Reshaping a nanobody against catechol-2,3-dioxygenase

We start with a nanobody of 121 residues, modelled with all three of its binding loops, and a little of its framework, resting on a catechol-2,3-dioxygenase from Pseudomonadota. The structures and outcomes we will follow all come from computation, and none from an assay.

Here is the target: MTPAIGHVALTVRDLPAMTAFYRDTLGLAPLGGDGETARLGAGGRTLLELRGDTAARPRDPRQAGLFHTAFLLPDRADLARWLRHAAENCVRLTGASDHGVSEAIYLDDPEGNGIEIYWDRPASEWQRDDDRIEMFTRRLDLDDLLSLADAPWQGAPEGSSVGHVHLQVGDLDRADGFFAGELALTRTFDGQGGAWYGWNGYHHHLAGNTWNSRGAGPRDPQMAGLAEVVIGDPRRAGQAITDPWGTRFRFV

And here is the starting binder: DVQLQESGGGSVQAGGSLTLSCTASGLFIINSGMGWYRQAPGKERELIATIDIMSPPKYKDSVQGRFIITRDNTGDNTKSTVTLQMNRLKPEDTAVYYCNTEDLLKNTDTWGQGTRVTVSS

We number each chain sequentially, without an antibody numbering scheme. The binder's CDR1 lies along the target's strand around Thr94, Gly95 and Ala96, and reaches Tyr106 and Trp211. In CDR2, Ile53 pairs its backbone with target Gln192, while Met54 nestles among target His99, Met135, Phe136, Phe189 and Trp196. CDR3 covers the target's Arg138, Arg139 and Leu93. Each step changes the binder and is judged against the baseline, our best design so far.

1. Carrying methionine 54 to valine and serine 55 to arginine, the binder is predicted to bind far worse than the baseline. No reliable pose emerges, so we can only reason from the old contacts. Short, branched valine may not fill methionine's largely aromatic pocket, and arginine brings bulk and charge where serine only grazed the target's Phe136, Thr137 and Gln192. Either could be responsible, and we keep the starting design.

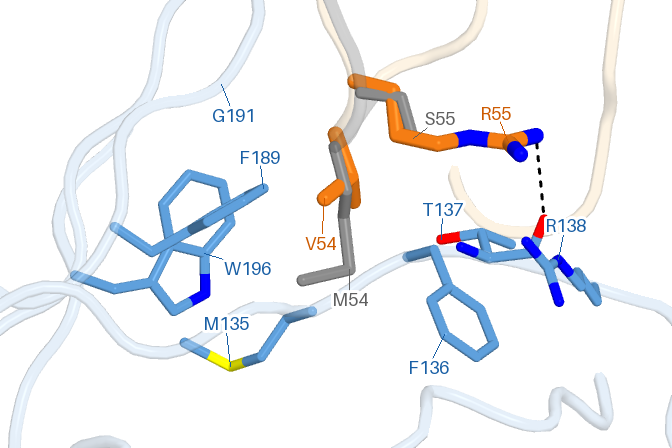
Methionine 54 to valine and serine 55 to arginine near target Met135, Phe136, Phe189 and Trp196, with old side chains in gray, new ones in orange and target residues in blue. Only one of the repeated predictions is pictured each time, with dashes for its possible hydrogen bonds; the text goes by what most predictions agree on, which may be fewer bonds.

2. With asparagine 31 to serine and serine 55 to asparagine in place, the binder is expected to outperform the baseline. Ser31 preserves the packing on target Gly95 and the hydrogen bond to the backbone of Ala96. Asn55 now lies against target Phe136 and hydrogen-bonds to the backbone of Thr137, plausibly because its amide reaches farther than a hydroxyl. Contacts also shift in the framework, so credit is hard to assign. We carry both changes forward.

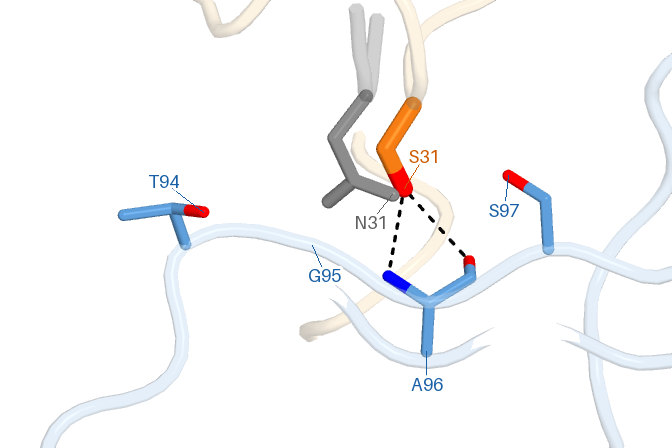
Asparagine 31 to serine, beside target Thr94, Gly95, Ala96 and Ser97.

3. Next come serine 31 back to asparagine and threonine 108 to glutamate, giving a weaker predicted binder than the baseline. Asn31 adds a hydrogen bond to target Ser97, but the binder's Gly75 loses its backbone pairing with target Trp211. Position 108, in CDR3, has no lasting contact either way. These contacts do not settle the cause, and we keep neither change.

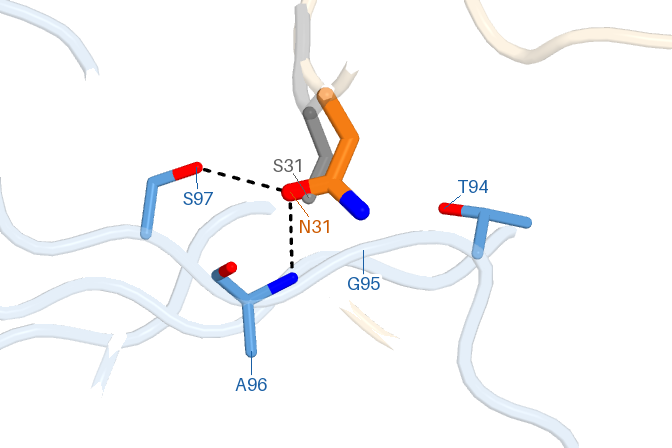
Serine 31 to asparagine, along the target strand from Thr94 to Ser97.

4. The computed verdict on isoleucine 53 to asparagine with leucine 105 to alanine is reduced binding. Asn53 still pairs with the backbone of target Gln192 and leans on Trp211. Ala105, however, gives up leucine's hold on target Leu93 and Gly95. Losing that hydrophobic cover is a plausible cost, although CDR1 contacts slip too. The baseline stands.

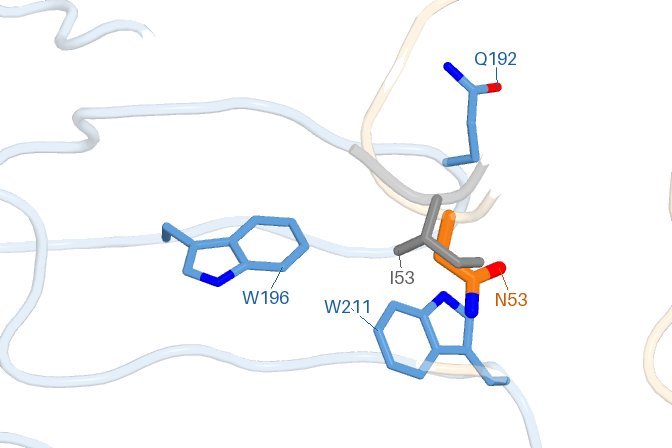
Isoleucine 53 to asparagine, near target Gln192, Trp196 and Trp211.

5. For phenylalanine 28 to valine with aspartate 52 to arginine, the prediction is essentially no effect. Val28 keeps target Thr94 but no longer reaches Gly95 or Tyr106. Arg52 stays against target Thr137 and adds a hydrogen bond to its backbone. A loss may be offsetting a gain, or both may be minor. Neither change is retained.

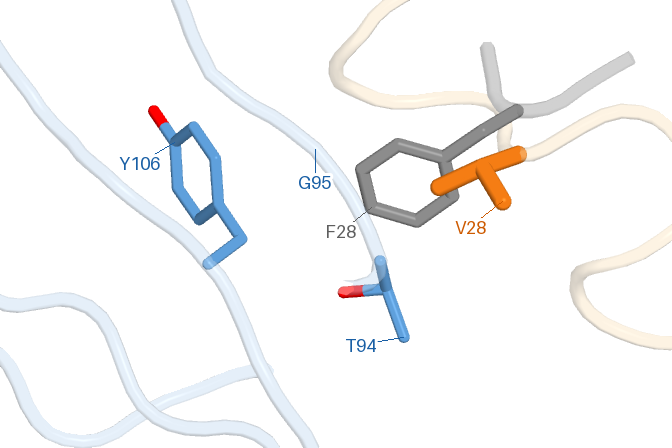
Phenylalanine 28 to valine, beside target Thr94, Gly95 and Tyr106.

6. When serine 31 to methionine and asparagine 55 to valine are introduced, predicted binding is greatly weakened. The model cannot place this binder with confidence. Both old residues were polar and hydrogen-bonded to the target's backbone, at Ala96 and Thr137 respectively. Hydrophobic side chains may leave such backbone groups without partners, though we cannot tell which position matters more. We stay with the baseline.

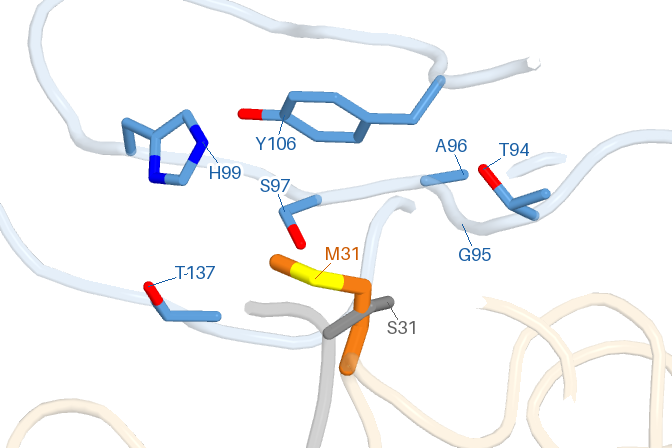
Serine 31 to methionine, near target Gly95, Ala96, Ser97 and Tyr106.

7. Carrying phenylalanine 28 to tyrosine and serine 31 to glutamate, the binder is modelled as binding worse than the baseline. Tyr28 holds target Thr94 but loses Gly95 and Tyr106. Glu31 actually touches more than serine did, packing on target Ala96 and Tyr106 and hydrogen-bonding to Ser97. Partly burying a charge may cost more than those contacts repay, but the tyrosine is equally suspect. We discard both.

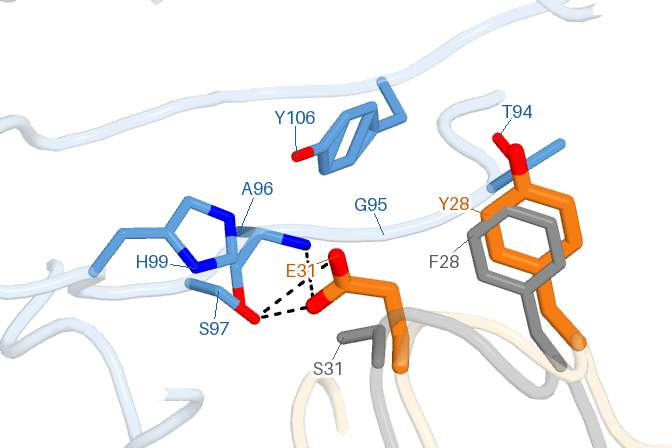
Serine 31 to glutamate and phenylalanine 28 to tyrosine, against target Thr94 to Ser97 and Tyr106.

8. With isoleucine 30 to methionine in place, the binder is predicted to outperform the baseline. Met30 keeps isoleucine's aromatic neighbors, the target's Phe67, Tyr106 and Trp211, and its backbone gains a hydrogen bond to target Ser97. A flexible, unbranched side chain may let the loop settle closer to that strand. This change comes alone, so it earns the credit and enters the baseline.

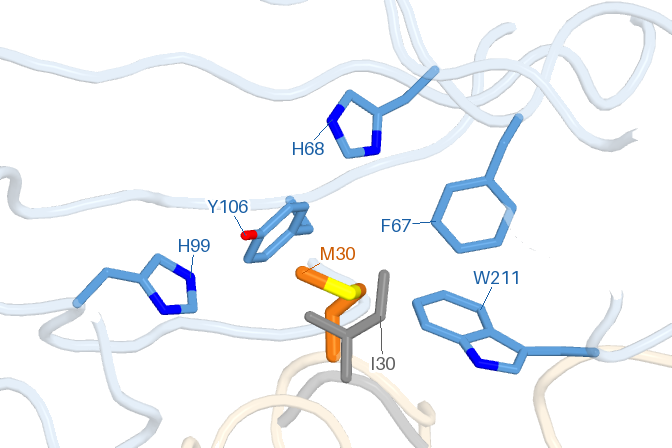
Isoleucine 30 to methionine, among target Phe67, Tyr106 and Trp211.

9. Changing leucine 105 to phenylalanine gives a binder computed to be comparable to the baseline. The ring keeps target Leu93 and Gly95 and extends to Ala96 and Leu142, while the binder's Ser31 loses its hydrogen bond to target Ala96. There seems to be room for a larger hydrophobic group here, but no net reward. Leucine stays.

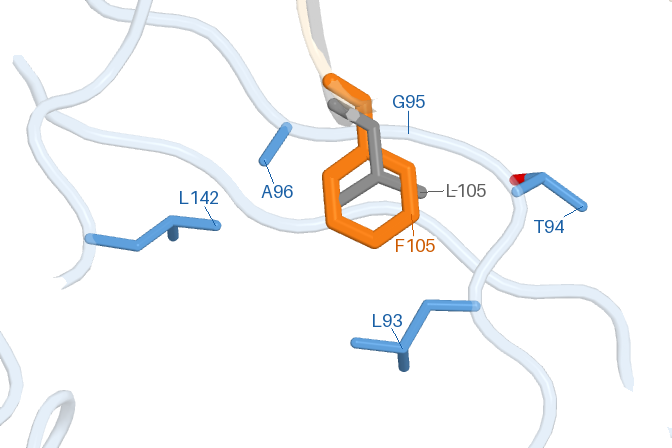
Leucine 105 to phenylalanine, near target Leu93, Gly95, Ala96 and Leu142.

10. The predicted verdict on aspartate 52 to threonine is improved binding. In this baseline, aspartate only brushes the target's Thr137 and Gln192, whereas threonine sits firmly against Thr137, perhaps helped by its methyl group. Elsewhere, the binder's Asn73 gains a backbone pairing with target Trp211, while Ser31 trades its hydrogen bond to target Ala96 for packing. The benefit may therefore be partly indirect. We adopt Thr52.

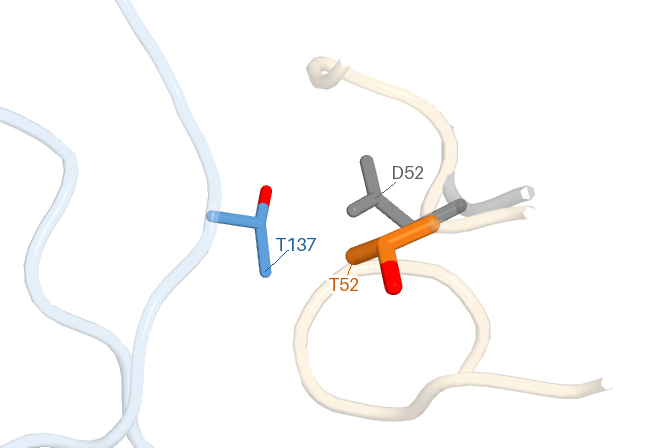
Aspartate 52 to threonine, next to target Thr137.

11. Phenylalanine 28 to leucine with threonine 52 to tyrosine is computed to be strongly unfavorable. Leu28 retains target Thr94 but loses the rings of Phe67 and Tyr106. Tyr52 still meets target Thr137, but the binder's Leu104 no longer does, and Asn73 loses its pairing with target Trp211. We saw a smaller residue at 28 and a larger one at 52 tolerated in step 5, so size alone cannot explain this drop. The baseline holds.

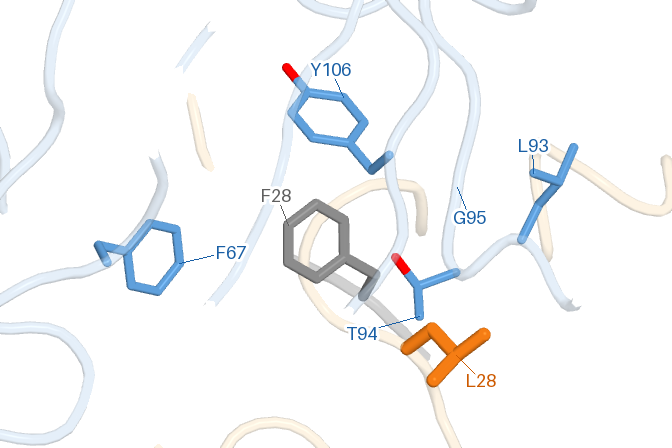
Phenylalanine 28 to leucine, near target Phe67, Thr94 and Tyr106.

12. When we introduce serine 31 to glycine and methionine 54 to phenylalanine, expected binding falls sharply. There is no trustworthy pose to inspect. Glycine removes the side chain beside target Gly95 and Ala96 and may loosen CDR1. A rigid ring may not fit where methionine threads among the target's His99, Phe136 and Trp196. We cannot separate these possibilities, and keep neither change.

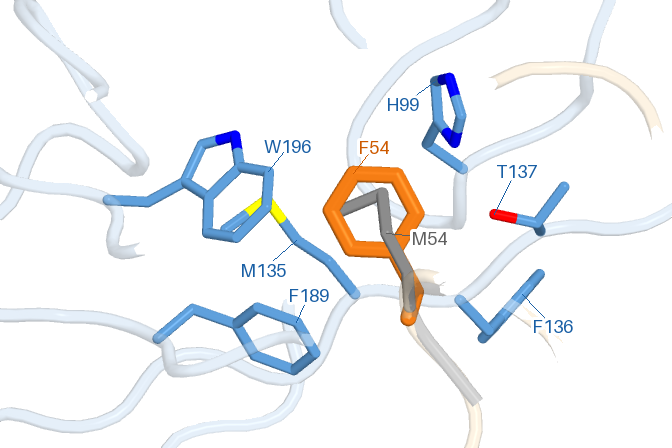
Methionine 54 to phenylalanine, among target His99, Met135, Phe136, Phe189 and Trp196.

13. Carrying isoleucine 53 to valine, the binder is predicted to bind much like the baseline. Val53 preserves the backbone pairing with target Gln192 and the contact with Trp211, and both it and the binder's Pro57 now rest on Gln192. The pairing needs no particular side chain, which may be why one carbon fewer matters little. The baseline is unchanged.

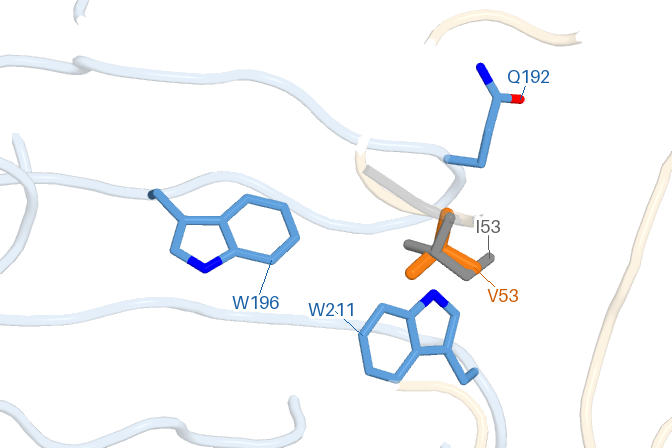
Isoleucine 53 to valine, near target Gln192, Trp196 and Trp211.

14. With isoleucine 53 to asparagine and proline 57 to isoleucine in place, the binder is expected to outperform the baseline. Asn53 keeps the old contacts and adds a hydrogen bond to target Thr137, although the binder's Thr52 stops packing there. Ile57 leans on target Gln192, where proline had no steady contact, and the backbone of the binder's Asn55 now hydrogen-bonds to that glutamine too. Replacing proline may free the loop to adjust, but Asn53 also featured in the weaker design of step 4, so we credit only the pair. We keep both.

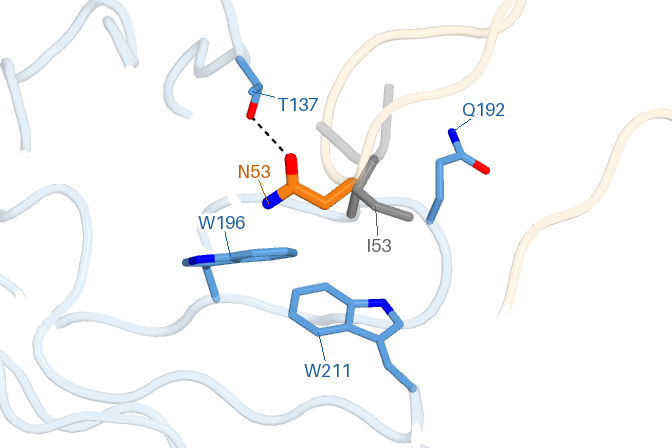
Isoleucine 53 to asparagine, with target Thr137, Gln192, Trp196 and Trp211.

That design is our overall best, with a confidently modelled interface and predicted binding far better than at the start. It carries Met30, Ser31, Thr52, Asn53, Asn55 and Ile57.

Here is its sequence: DVQLQESGGGSVQAGGSLTLSCTASGLFIMSSGMGWYRQAPGKERELIATITNMNPIKYKDSVQGRFIITRDNTGDNTKSTVTLQMNRLKPEDTAVYYCNTEDLLKNTDTWGQGTRVTVSS

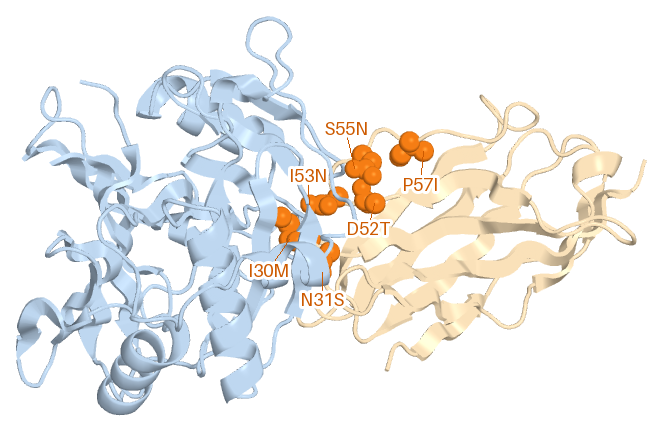
The final complex, with the target in pale blue, the binder in pale orange and side chains that differ from the start as orange spheres.

So what does this target want? The predictions favor flexible hydrophobic side chains in its aromatic patches: the binder's Met30 against target Phe67, Tyr106 and Trp211, and Met54 in the pocket around target Phe136 and Trp196. They favor small, uncharged polar residues beside its backbone, with Ser31 at target Gly95 and Ala96, and Asn55 at Thr137. Around the target's Thr137 and Gln192, they favor Thr52, and Asn53 together with Ile57, with the backbone pairing at 53 intact. Phe28 covers target Thr94 and the nearby rings, and either leucine or phenylalanine at 105 covers target Leu93, while the binder's framework around Asn73 adds support at target Trp211 and Asn212.

The predictions argue against replacing Met54, moving away from serine at 31, putting arginine or valine at 55, or trimming 105 to alanine. Each of those warnings comes from paired changes, so hold them loosely. And avoid chasing contacts for their own sake, since a side chain that touches more of this target does not always bring better predicted binding.